# Substitutions in a minibinder against a TrfB repressor domain

The binder covers a largely helical surface of a bacterial TrfB transcriptional repressor domain-containing protein, where nonpolar side chains from near both ends of the target chain lie beside lysines and arginines.

Target sequence: MTAEQYDALVKLMRGSPDSAGNLAARRVLVDGVSKAEAGRETGASRSTVHLTVKRYIEGYELMKKVFSS

Starting 93-residue minibinder: SLEALRRRAARKALLAFAKDIERYVAENPGVDIIDDKEAERLLKHVDRIKDSVSKANVEGFRELIEKIKTPDFNIDLFLKLMAKAVKMLEAQQ

Backbone model:
């Protein structure tokens, strides 16, 4: 997904863009960095990275279902 | 084509959904979540169109209704996104 799409999803879903989990998820979903590397960059735990990435993938897929033709 | 008809039906469904939510928020200033009565009304919109749109689109509308019953979504921001989509669809006439 694009940086613009990710940032809109964080706002829509009441996420904290400056949290370690969100910084890690952004690196994974926008920049294609591995979850393990994103965790090392940010200090987010493995479970936090996994759950945050999952949260925004599910939000992205929901928006695709609702808004896509 | 069948795909074009489904896309048209999906867009009409989105417009109807958006207008209902917009009405609800106007009647309930400051609301963070929808109540069960509004959720049931929105589900009736989904039922009316379920045979005209894709199964994925039906699933999306149902999942969206569940999300806006909770504080997990920013309903004010979601409405701004929906209002923009409605204006774009009306301009295409």
């Amino acid at each position: 997904m694009t940086a613009e799409q990710y940032d809109a999803l964080v706002k829509l879903m009441r996420g904290s863009p400056d949290s370690a989990g969100n910084l890690a998820a952004r690196r994974v979903l926008v920049d294609g960095v591995s979850k393990a590397e994103a965790g090392r960059e940010t200090g987010a735990s493995r479970s936090t990275v996994h759950l945050t990435v999952k949260r925004y993938i599910e939000g992205y897929e929901l928006m695709k279902k609702v808004f896509s033709s | 084509s069948l795909e074009a008809l489904r896309r048209r039906a999906a867009r009409k469904a989105l417009l109807a959904f958006a207008k209902d939510i917009e009405r609800y928020v106007a009647e309930n200033p400051g609301v963070d979540i929808i109540d069960d009565k509004e959720a049931e009304r929105l589900l009736k919109h989904v039922d009316r169109i379920k045979d005209s749109v894709s199964k994925a689109n039906v699933e999306g509308f149902r999942e969206l209704i569940e999300k806006i019953k909770t504080p997990d979504f920013n309903i004010d921001l979601f409405l701004k996104l929906m209002a923009k989509a409605v204006k774009m669809l009306e301009a295409q006439q």

All structures and effects on binding are computed rather than measured. Each step modifies the working design, the best variant so far, and is compared with it.

## 1. Asp32Ser

The bottom line on Asp32Ser is much poorer predicted binding. Binder loop residue Asp32 forms a salt bridge with target Arg14, and the variant cannot be placed reliably. The starting design may depend on this charge pair, and it is retained.

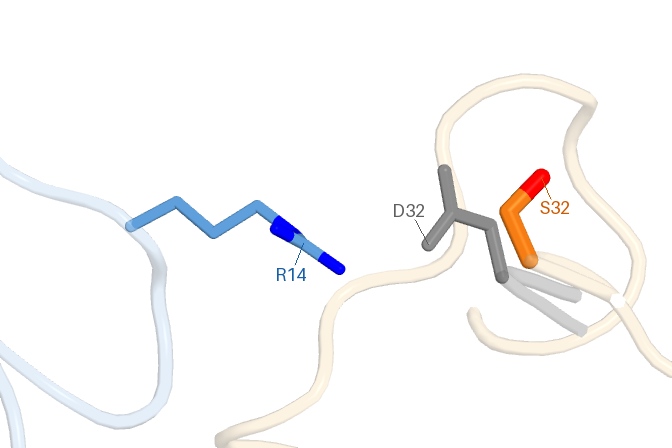
Asp32Ser overlaid on the earlier pose, with the old side chain gray, the new one orange and target Arg14 blue. Throughout, dashed lines are the polar contacts of just the one model drawn; the text follows the consensus of the predictions, so the two can differ.

## 2. Asn57Ala

In the Asn57Ala variant, predicted recognition of the target is far poorer. Asn57, in binder helix 3, hydrogen-bonds to the backbone of target Lys65. A methyl group cannot do so, which may explain why no dependable pose emerges. Asn57 stays.

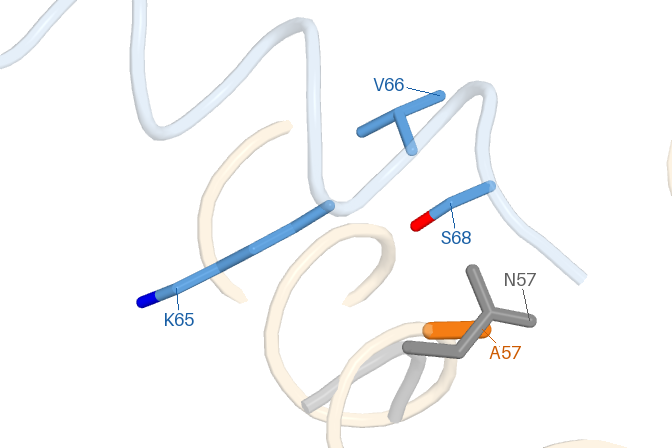
Asn57Ala beside target Lys65, Val66 and Ser68.

## 3. Glu90Ala

With Glu90Ala, modelled association with the target seems to improve. Neither side chain at this helix 4 position makes steady target contact, so the effect is presumably indirect. Binder Asn57 gains a hydrogen bond to the target Ser68 backbone, while binder Lys67 and Leu81 meet target Leu62 and Phe67, respectively. Binder Arg7, Leu14 and Leu64 lose packing contacts. Glu90Ala is carried forward.

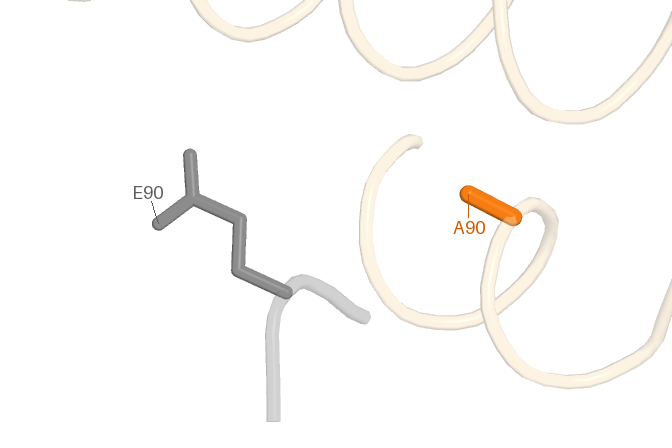
Glu90Ala, with the old binder overlaid on the new pose and no target residue close enough to draw.

## 4. Glu59Ile/Asn74Thr

Glu59Ile/Asn74Thr is predicted to give a worse binder. In helix 3, Ile59 rests against target Lys65, which glutamate only grazes. In the binder loop, Thr74 keeps the backbone hydrogen bond with target Leu12 and adds one to the Lys11 backbone, but loses packing against Leu12. That loss, or the missing negative charge near Lys65, could be responsible. Neither substitution is kept.

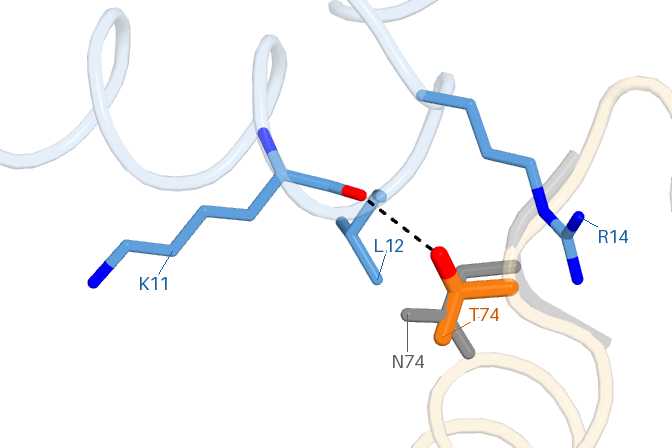
Asn74Thr beside target Lys11, Leu12 and Arg14.

## 5. Glu38Thr

The verdict on Glu38Thr is that predicted binding is essentially unaffected. This helix 2 position has no lasting target contact before or after. Binder Leu77 loses contact with target Lys11 at little apparent cost. The substitution is not adopted.

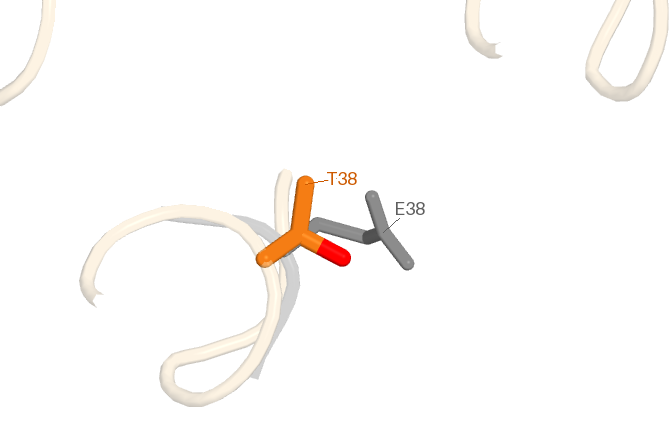
Glu38Thr, with no target residue close enough to draw.

## 6. Asn57Thr

In the Asn57Thr variant, computed recognition is much poorer. Binder Asn57 now hydrogen-bonds to the target backbone at Lys65, Val66 and Ser68, whereas the variant has no reliable placement. Threonine is polar, but probably too short and branched to reproduce these bonds. Asn57 stays.

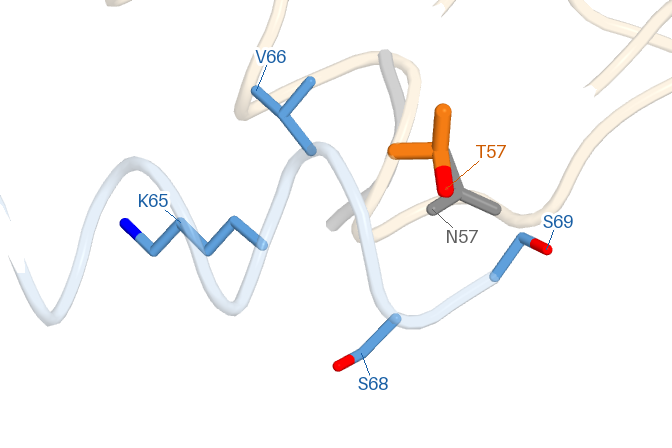
Asn57Thr beside target Lys65, Val66, Ser68 and Ser69.

## 7. Asp32Ser with Ala90 present

With Asp32Ser, predicted association this time seems to hold. The salt bridge to target Arg14 disappears, and serine makes no steady contact in its place. The contrast with step 1 suggests that the interface of the Ala90 design relies less on this bridge. The working design is unchanged.

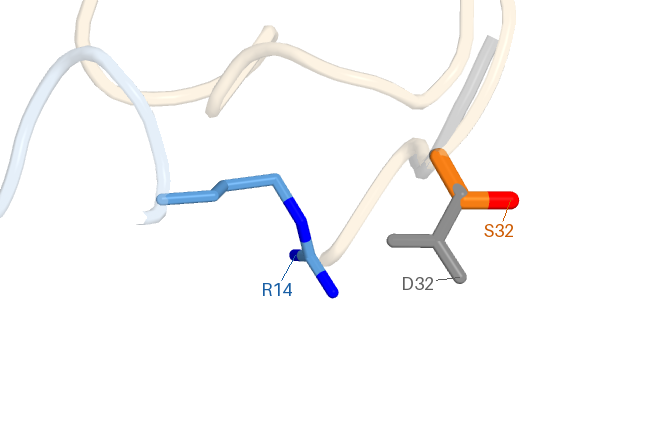
Asp32Ser beside target Arg14.

## 8. Phe73Lys/Asn74Asp

Phe73Lys/Asn74Asp is expected to give a far worse binder. In the binder loop, Phe73 lies against target Met13 and makes a backbone hydrogen bond to Arg14, while Asn74 engages target Leu12. The variant yields no trustworthy pose. Charges may be poorly tolerated against these nonpolar residues, although the two effects cannot be separated. Both are discarded.

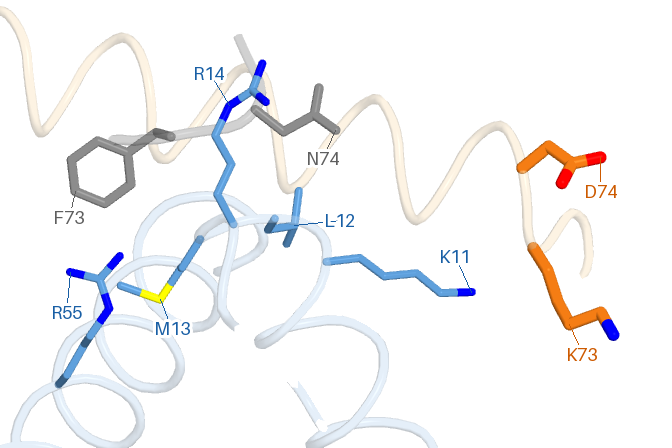
Phe73Lys/Asn74Asp overlaid on the earlier pose, with target Lys11, Leu12, Met13, Arg14 and Arg55.

## 9. Asp72Val

The net result of Asp72Val is poorer predicted binding. Binder loop residue Asp72 brushes target Met13, Arg14 and Arg55, and valine brushes only Met13 and Arg14. A carboxylate near arginines may provide attraction even without a salt bridge. Asp72 is retained.

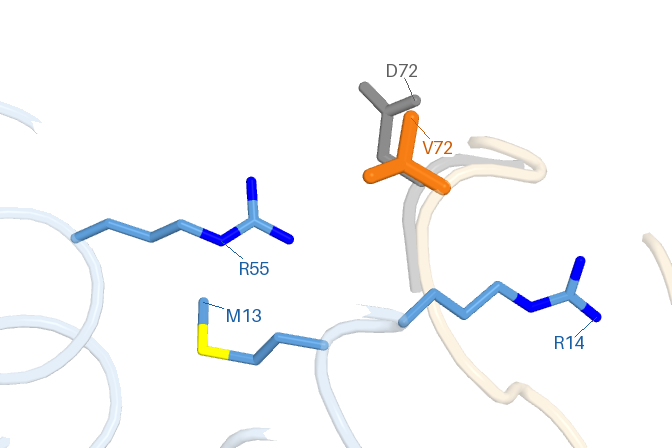
Asp72Val beside target Met13, Arg14 and Arg55.

## 10. Glu59Tyr

In the Glu59Tyr variant, modelled recognition is poorer. Tyrosine loses glutamate's light contact with target Lys65, although binder Leu64 gains packing against target Leu62. As in step 4, removing an acid near that lysine may be costly. Glu59 stays.

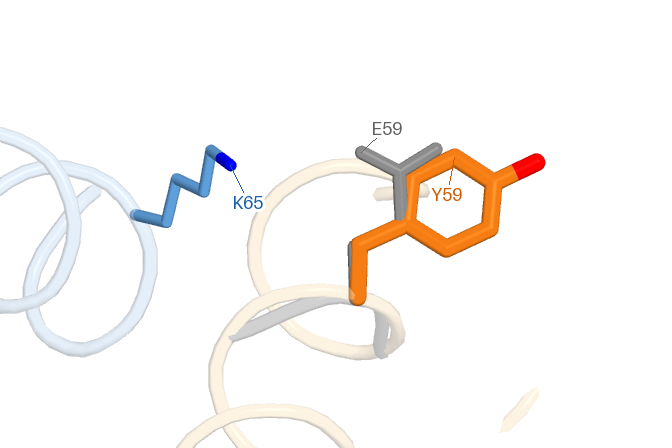
Glu59Tyr beside target Lys65.

## 11. Asn57Phe/Phe73Thr

With Asn57Phe/Phe73Thr, computed association seems to deteriorate sharply. The bound arrangement becomes uncertain. Phenylalanine lacks the amide that bonds to the target backbone, and threonine offers less nonpolar surface to target Met13, so either could contribute. Neither is kept.

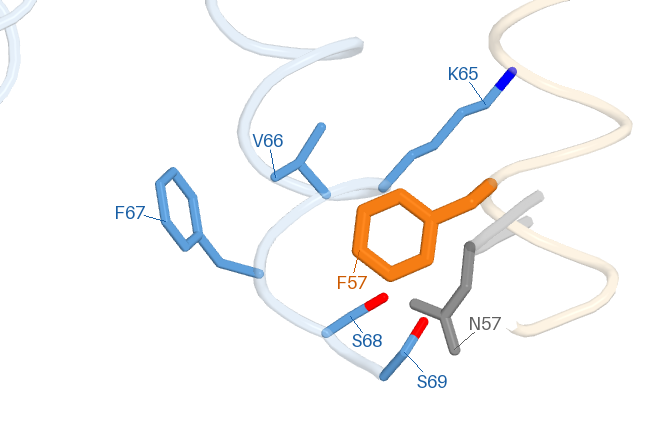
Asn57Phe beside target Lys65, Val66, Phe67, Ser68 and Ser69.

## 12. Phe73Pro/Phe78Ala

Phe73Pro/Phe78Ala is predicted to give a much worse binder. It removes the rings that meet target Met13 (from the loop) and target Leu12 and Met63 (from helix 4), and no reliable pose results. Proline restricts the backbone and lacks an amide hydrogen, so it may distort the loop, but its effect is not isolated. The pair is discarded.

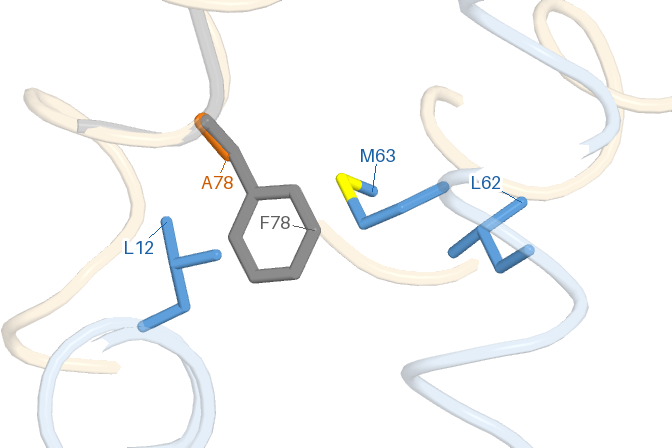
Phe78Ala overlaid on the earlier pose, with target Leu12, Leu62 and Met63.

## 13. Asp32Ser/Phe78Gly

The bottom line on Asp32Ser/Phe78Gly is greatly improved predicted binding. The salt bridge to target Arg14 is lost, Gly78 only grazes target Leu12, and binder Lys67 leaves target Leu62. In exchange, binder Leu64 settles against target Met63 and Val66, and binder Phe73 reaches target Leu12.

Asp32Ser alone is about neutral (step 7), which points to Phe78Gly, by itself or together with the serine. Removing the ring may let neighbouring side chains seat more closely. Both substitutions are carried forward.

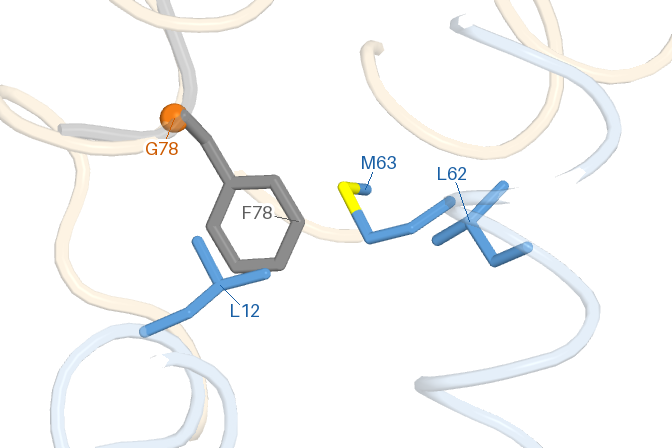
Phe78Gly beside target Leu12, Leu62 and Met63.

## 14. Arg23Lys

In the Arg23Lys variant, predicted recognition is intact. The exchange preserves positive charge at a helix 1 position where neither residue steadily contacts the target. It is not adopted.

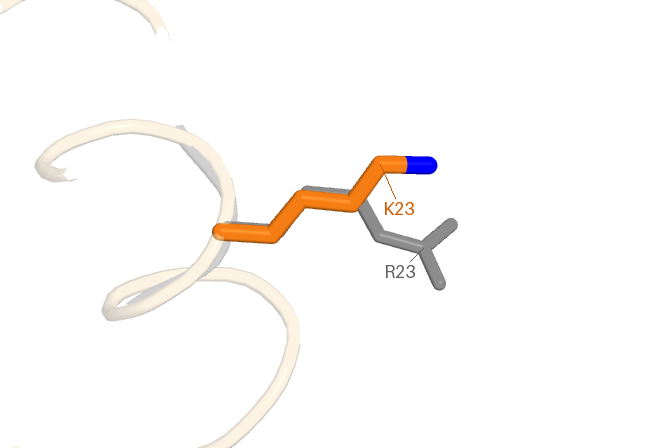
Arg23Lys, with no target residue close enough to draw.

## 15. Leu77Asn

With Leu77Asn, modelled association seems to deteriorate. Leu77, in binder helix 4, lies against target Lys11 and Leu12, whereas asparagine retains only Lys11. A polar amide is probably a poor partner for the target leucine. Leu77 stays.

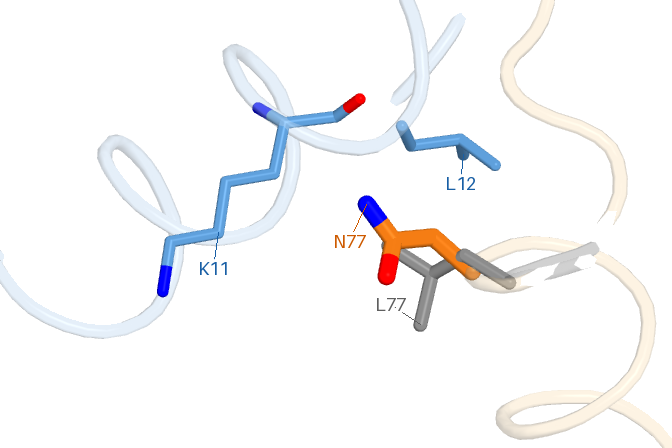
Leu77Asn beside target Lys11 and Leu12.

## 16. Phe73Trp

Phe73Trp is expected to be a roughly neutral change. Both rings contact target Leu12, Met13 and Leu62, suggesting room for a larger aromatic residue. Binder Ala56 gains contact with target Lys65 without evident benefit. Phe73 is retained.

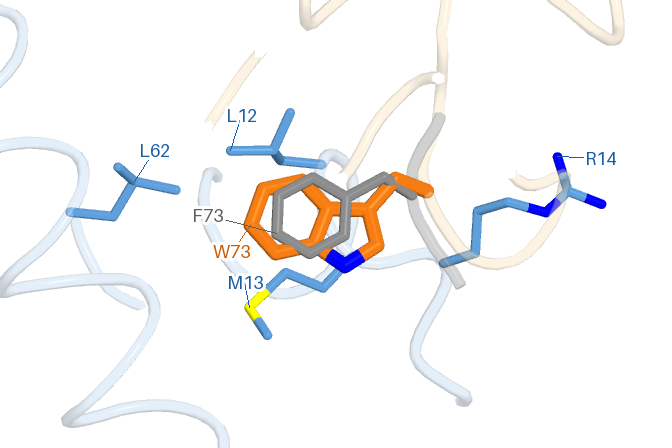
Phe73Trp beside target Leu12, Met13, Arg14 and Leu62.

## 17. Ile75Ala

The net result of Ile75Ala is improved predicted binding. In helix 4, isoleucine has no steady target contact, and alanine just reaches target Arg14. Binder Ser32 now hydrogen-bonds to Arg14 through backbone and side chain, and binder Asn74 shifts its packing from target Leu12 to Arg14. The smaller residue may make room for the arginine. Ile75Ala is carried forward.

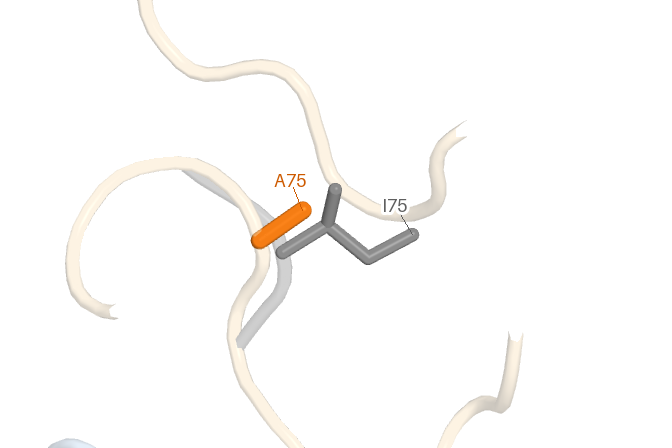
Ile75Ala, with no target residue close enough to draw.

## The resulting design and what the target favors

The best design is Asp32Ser/Ile75Ala/Phe78Gly/Glu90Ala. Its interface is modelled with confidence, and its predicted binding is far better than that of the start.

Final sequence: SLEALRRRAARKALLAFAKDIERYVAENPGVSIIDDKEAERLLKHVDRIKDSVSKANVEGFRELIEKIKTPDFNADLGLKLMAKAVKMLAAQQ

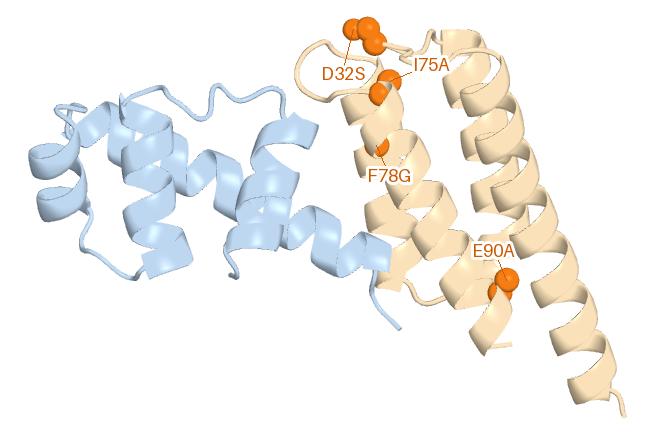
The final complex, with the target pale blue, the binder pale orange and side chains that differ from the start as orange spheres.

The predictions favor nonpolar cover for target Leu12, Met13 and Leu62, from phenylalanine or tryptophan at binder position 73, helped by leucine at 77. In the final model, binder Phe61 and Leu64 also cover target Val66, while binder Leu81, Lys84, Ala85 and Met88 surround target Phe67.

Among polar contacts, they favor asparagine at binder position 57 for the target backbone at Lys65, Val66 and Ser68, and acids at 59 and 72 near the target's basic residues. Binder Asn74 pairs its backbone with that of target Leu12. Target Arg14 can be held by hydrogen bonds from binder Ser32, Pro71 and Phe73, although giving up its salt bridge is costly in the starting background.

Small residues are favored at binder positions 75 and 90 and, alongside Ser32, at 78. The predictions argue against replacing Asn57, removing the acids at 59 and 72, making position 77 polar, or using combinations that strip the aromatic ring from position 73.